Scientist: The target is an SCP domain-containing protein, with this sequence: MLALVNQERSKVGCSPLTTSAPLTSLAQNFSEDMAARGFFDHTDPDGDTPWDRAAQAGVQGLAAENIARGQADAQAVMDGWMNSEGHRANILNCDYKTIGIGVHEGSGGPWWTQNFGF

The starting nanobody is: EVQLVESGGGVVQPGRSLRLSCAASGFSFSSYWMHWVRQAPGKGLEWIGNINYKGITSYNPSLKSLVTISRDDSTNTLYLQMNSLRAEDTAIYYCARQGKIGGGGLSIFDALDYWGKGTLVTVSS

The two are predicted to dock like this:
């Protein structure tokens, strides 16, 4: 996933993203929660946004979130995101510096989350 | 009608401090996340940070040592304290309210539903 993201960013002159352990935990937990509670939305059933969840986890500088469901591998997810203007804009935003990626292979999935940081 | 009105901008010398205010009306200010964003001349928007309804803050890591965000729910006012100002801090400074989020690819700017008109800060020797 990270290598594919950074390949796309290099095409537009953005710096490569680096992994953030806090963002990775945030993304992984969200992928697992979507599967566990059967929802697919940036807002969870508790009404918490990505920024609510970041604040609860003490994560600073959350900039953006992409989610996907059902794609079997990272290339399929990236193809889908790059064909969606909003998802593509997050991947190609040169102001972002860090990323966390979460994948959960449970029922209804795989469930994919990217969290971007400044 | 939701209104956000920034004030406190102006010309300041490098090395000085400045506190900006954002007066909010037309909504329940104490229930909302509030943000500061700036735009330098000829540049894109730069997110500065936010403060939630519990007073918990988050900052752009590149600005974290320079800025402090606070809120006073009794006066419906959001504050931005800036220290050790430099020429690169010259920008229009906006306050913004975090609203309902949509689907698709979501960025922090997509989450901001009402913006003030901005206050200009010019840092000049």

All structures here are modeled, so every effect on binding is a prediction rather than a measurement.

Does G105Y in the binder's CDR3 compromise recognition of the target?

Colleague: Yes, predicted recognition suffers. In the parent sequence, the backbone of G105 hydrogen-bonds to target H87, and with tyrosine no reliable bound arrangement emerges. Glycine allows backbone shapes that other residues resist, which may matter in this loop. G105 stays.

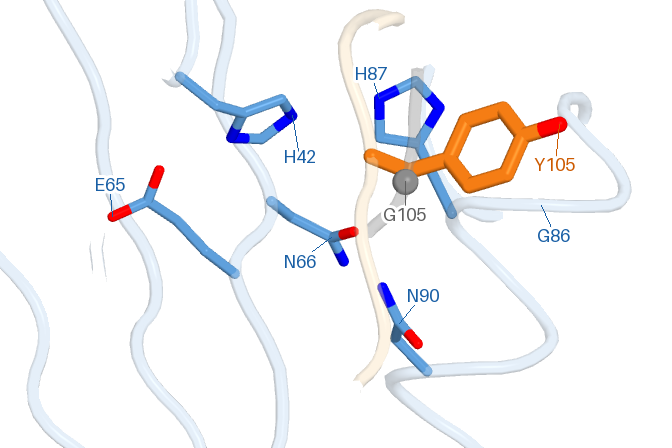
G105Y near target H42, G86 and H87, with the old residue in gray, the new side chain in orange and target residues in blue. In every panel, a dashed line is a polar contact in that particular model; the description keeps to bonds found in a majority of the models.

Scientist: With G102R and I108P together in CDR3, does the design bind more tightly or more loosely than the parent sequence?

Colleague: Far more loosely, by prediction, and its placement is uncertain. G102 only grazes target H42, whereas I108 rests against target W51 and F118 and shares a backbone hydrogen bond with A63. Proline restricts the backbone and lacks an amide hydrogen, so it could disrupt that pairing, but the arginine may also contribute. Neither change is kept.

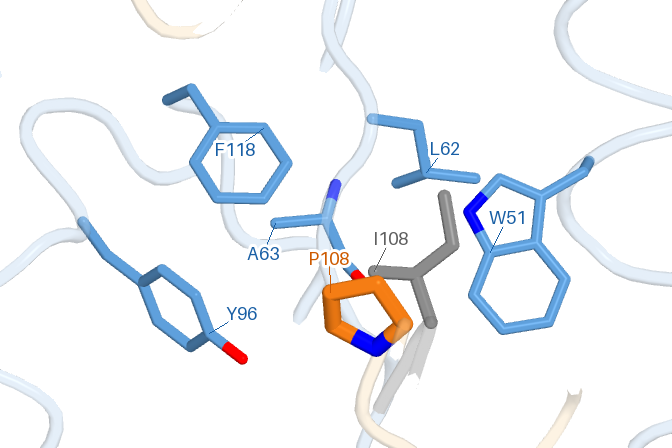
I108P beside target W51, A63 and F118.

Scientist: Is the design with Y53R and Y59N in CDR2 an improvement?

Colleague: Yes, a predicted improvement. Y53 hardly reaches target D52, while the positively charged R53 forms a salt bridge with it. N59 keeps the backbone hydrogen bond that Y59 makes to target Q60, although binder T57 loses its own bond to Q60. The charge pair is a plausible source of the gain, but the two changes aren't separated. Both enter the parent sequence.

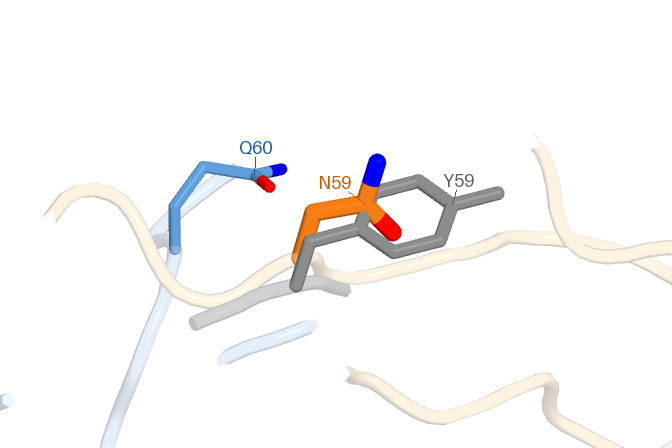
Y59N beside target Q60.

Scientist: Does S58R, also in CDR2, compromise recognition?

Colleague: Yes, severely in the prediction. S58 hydrogen-bonds to the backbone of target G61, and the arginine design has no dependable fit. A short hydroxyl side chain can sit close to another chain's backbone, where a long, charged one probably cannot. The serine stays.

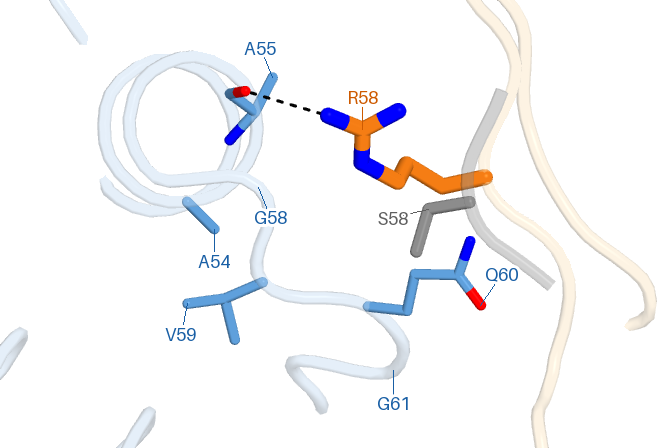
S58R near target A55, V59, Q60 and G61.

Scientist: Do R53Q and S58T together make binding tighter or looser?

Colleague: Much looser, as modeled, with no trustworthy pose. Glutamine lacks the charge behind the salt bridge to target D52. Threonine keeps a hydroxyl but adds a methyl group where serine bonds to target G61. Either change could be responsible, and both are dropped.

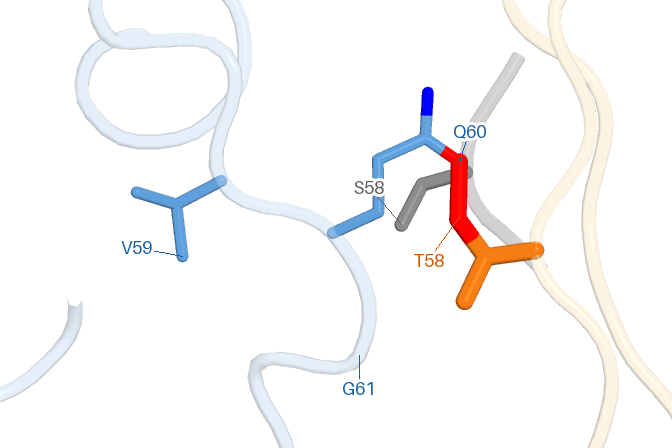
S58T beside target V59, Q60 and G61.

Scientist: Is S58F an improvement over the parent sequence?

Colleague: No, it's a large predicted step backward. Phenylalanine's ring cannot replace the hydrogen bond to target G61, and no convincing complex appears. Together with the arginine result, this suggests that the site needs a small polar side chain. S58 is retained.

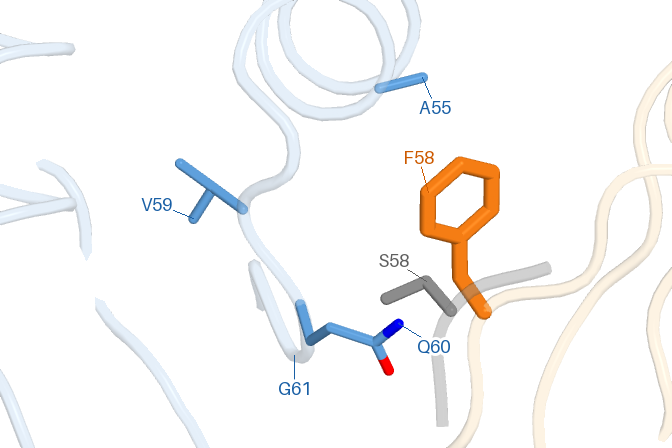
S58F near target A55, V59, Q60 and G61.

Scientist: Does L106M in CDR3 compromise recognition?

Colleague: Yes, computed recognition falls sharply. L106 nestles against target H42, P50 and W51, while its backbone hydrogen-bonds to target E65 and N90. The methionine design can't be placed with confidence. Both residues are hydrophobic, so I infer that leucine's branched shape matters, perhaps by holding the backbone where those bonds can form. The leucine stays.

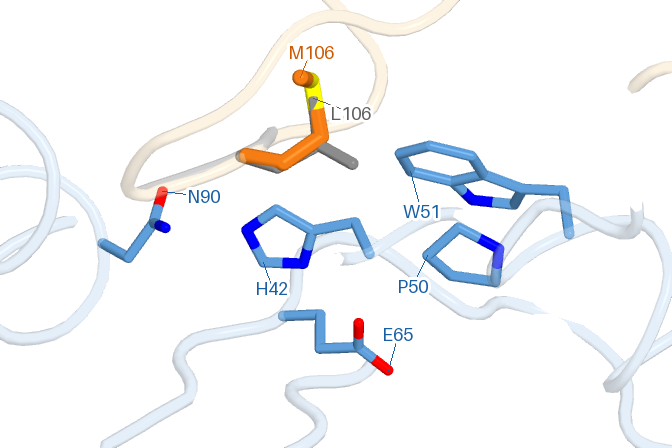
L106M among target H42, P50, W51, E65 and N90.

Scientist: Next door, does S107T tighten or loosen binding?

Colleague: It is predicted to loosen it greatly. S107 only brushes target W51, A63, A64, N90 and Y96, and threonine gives no reliable pose, so the contacts don't explain the loss. The extra methyl might crowd the site or bend the loop. The change is discarded.

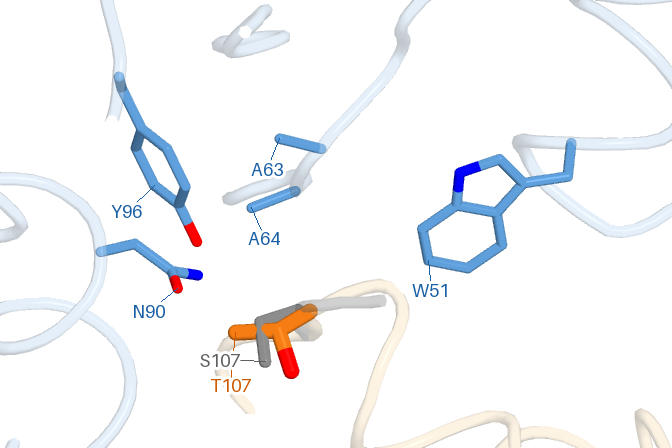
S107T among target W51, A63, A64, N90 and Y96.

Scientist: Is W33F in CDR1 an improvement?

Colleague: Yes, modeled binding improves. W33 lies against target W51 and D52 and hydrogen-bonds to D52. Phenylalanine keeps the packing on both and gives up the hydrogen bond. That bond therefore seems dispensable, and the smaller ring may fit more easily. F33 is carried forward.

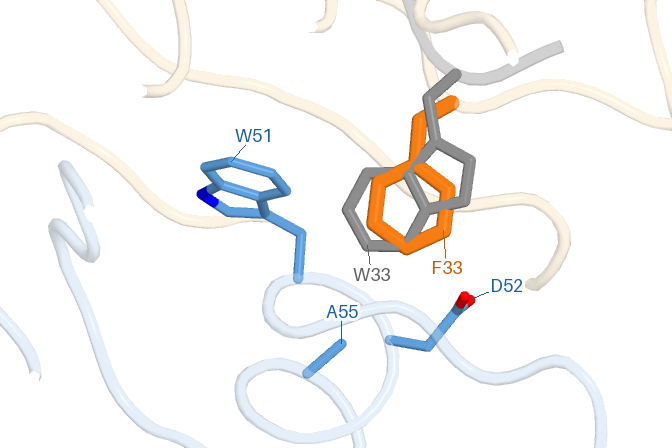
W33F beside target W51, D52 and A55.

Scientist: Does I101V in CDR3 compromise recognition?

Colleague: No, predicted recognition improves. I101 contacts target H42 and T49, while valine, one carbon smaller, keeps only T49. Losing a contact doesn't itself explain a gain, though a shorter branched side chain may let the loop settle more comfortably. V101 joins the parent sequence.

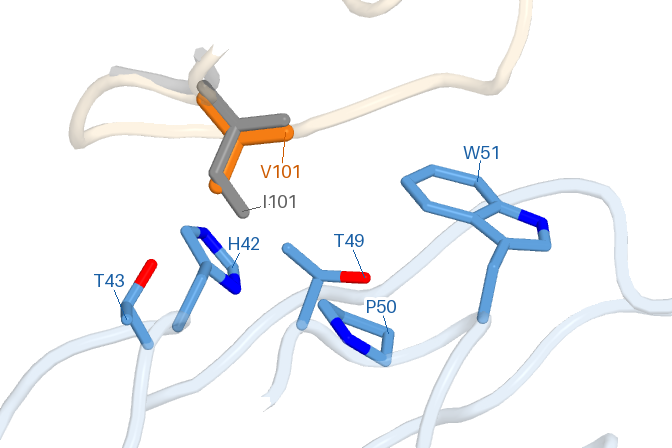
I101V near target H42, T43 and T49.

Scientist: Does the G105S design bind more tightly or more loosely?

Colleague: Far more loosely, according to the prediction. Serine keeps the backbone hydrogen bond to target H87, and it adds both packing against target G86 and H87 and hydrogen bonds to their backbones. Those contacts don't account for the result. They may come at the cost of a loop shape that suits glycine, so G105 remains.

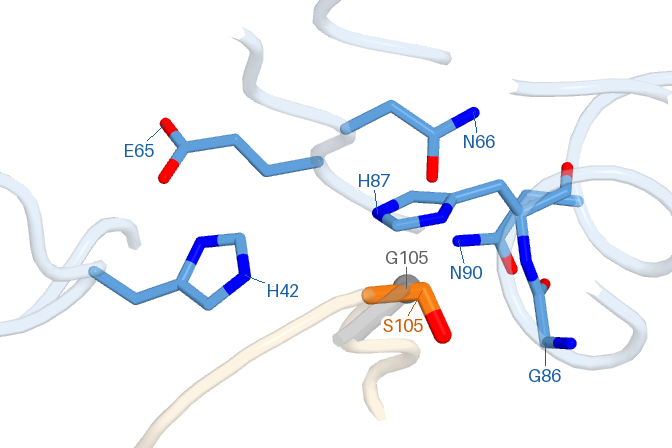
G105S near target G86, H87 and N90.

Scientist: Is the CDR3 pair I108L and A111L an improvement?

Colleague: No, it's a computed step backward. L108 keeps isoleucine's contacts with target W51 and F118 and the backbone bond to A63, and now packs against A63 too. L111 touches target W51, as alanine does. Elsewhere, binder F109 gains contact with target F118 while binder N60 loses it. The bond from binder T57 to target Q60, present again in the parent sequence, is also lost. The leucines may shift how the binder sits, though neither can be singled out. Both are dropped.

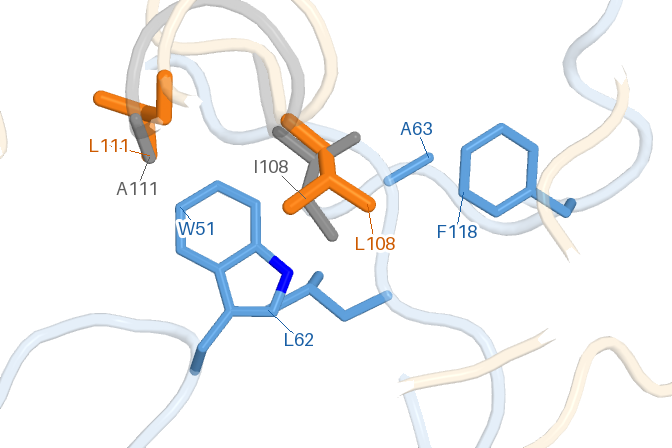
I108L and A111L near target W51, L62, A63 and F118.

Scientist: Does G105N compromise recognition?

Colleague: Yes, recognition is expected to be much poorer. Glycine's backbone bond to target H87 disappears, and asparagine makes no lasting contact in its place. Tyrosine, serine and asparagine differ widely in size yet all fare worse, which points to a need for glycine itself. It stays.

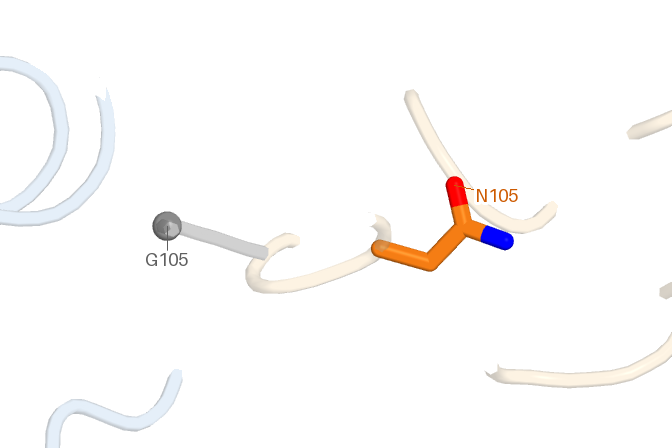
G105N, with the old binder laid onto the new pose and no target residue near enough to draw.

Scientist: Does N52S in CDR2 make binding tighter or looser?

Colleague: Tighter than the parent sequence, as modeled. Both asparagine and serine only skim target A55, but binder F33 now packs against that alanine. The benefit may be indirect, with the smaller serine leaving the ring room to settle. S52 is kept.

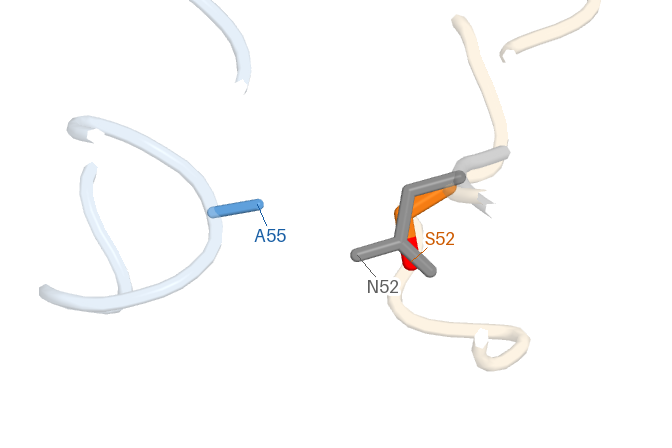
N52S beside target A55.

Scientist: Is V101S an improvement?

Colleague: No, predicted binding takes a large step backward. V101 leans on target T49, whereas serine holds no stable contact, and binder Q98 also loses its hydrogen bond to T49. Since valine outperforms both isoleucine and serine, this position seems to suit a compact hydrophobic group that still reaches the target. V101 stays.

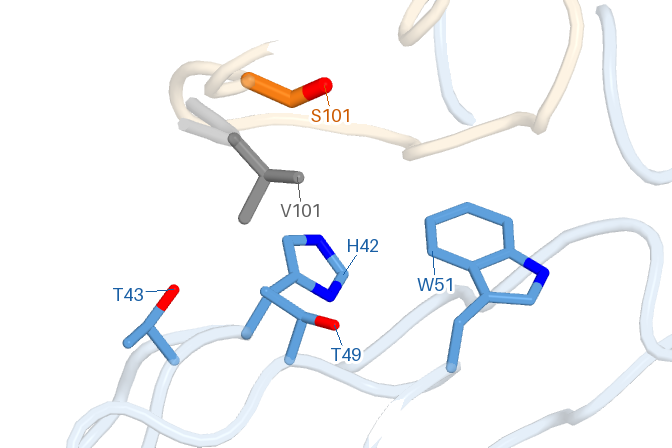
V101S near target H42, T43, T49 and W51.

Scientist: Which design is best overall?

Colleague: The one carrying W33F, N52S, Y53R, Y59N and I101V. It is predicted to bind far better than the starting nanobody, and its interface is modeled with confidence. Its sequence is: EVQLVESGGGVVQPGRSLRLSCAASGFSFSSYFMHWVRQAPGKGLEWIGNISRKGITSNNPSLKSLVTISRDDSTNTLYLQMNSLRAEDTAIYYCARQGKVGGGGLSIFDALDYWGKGTLVTVSS

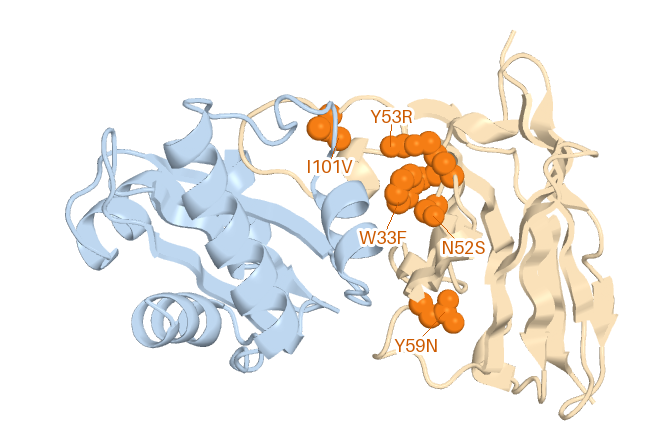
The whole final complex, with the target in pale blue, the binder in pale orange and the side chains that differ from the start as orange spheres.

Scientist: What does this target want from a binder?

Colleague: The predictions favor closely fitted hydrophobic side chains around target W51, supplied by binder F33, L106, I108 and A111, numbered sequentially rather than by an antibody scheme. Target F118 is covered by I108 and the framework residues W47, N60 and P61. Phenylalanine is preferred to tryptophan at binder position 33, leucine to methionine at 106, and valine to isoleucine or serine at 101, opposite target T49.

They also favor preserving CDR3's backbone hydrogen bonds, from G104 to target H42, G105 to H87, L106 to E65 and N90, and I108 to A63. In CDR2, they favor serine at 52 and at 58, where the hydroxyl reaches the backbone of target G61. A positive charge at binder 53 facing target D52 looks useful, though its gain appears only alongside Y59N.

The changes to avoid, on these predictions, are replacing G105, adding bulk at 58, and even the conservative swaps L106M and S107T. Both paired changes involving I108 also fare worse. Extra contacts alone are a poor guide here, and the favored designs keep the central CDR3 stretch intact while modestly trimming side chains around it.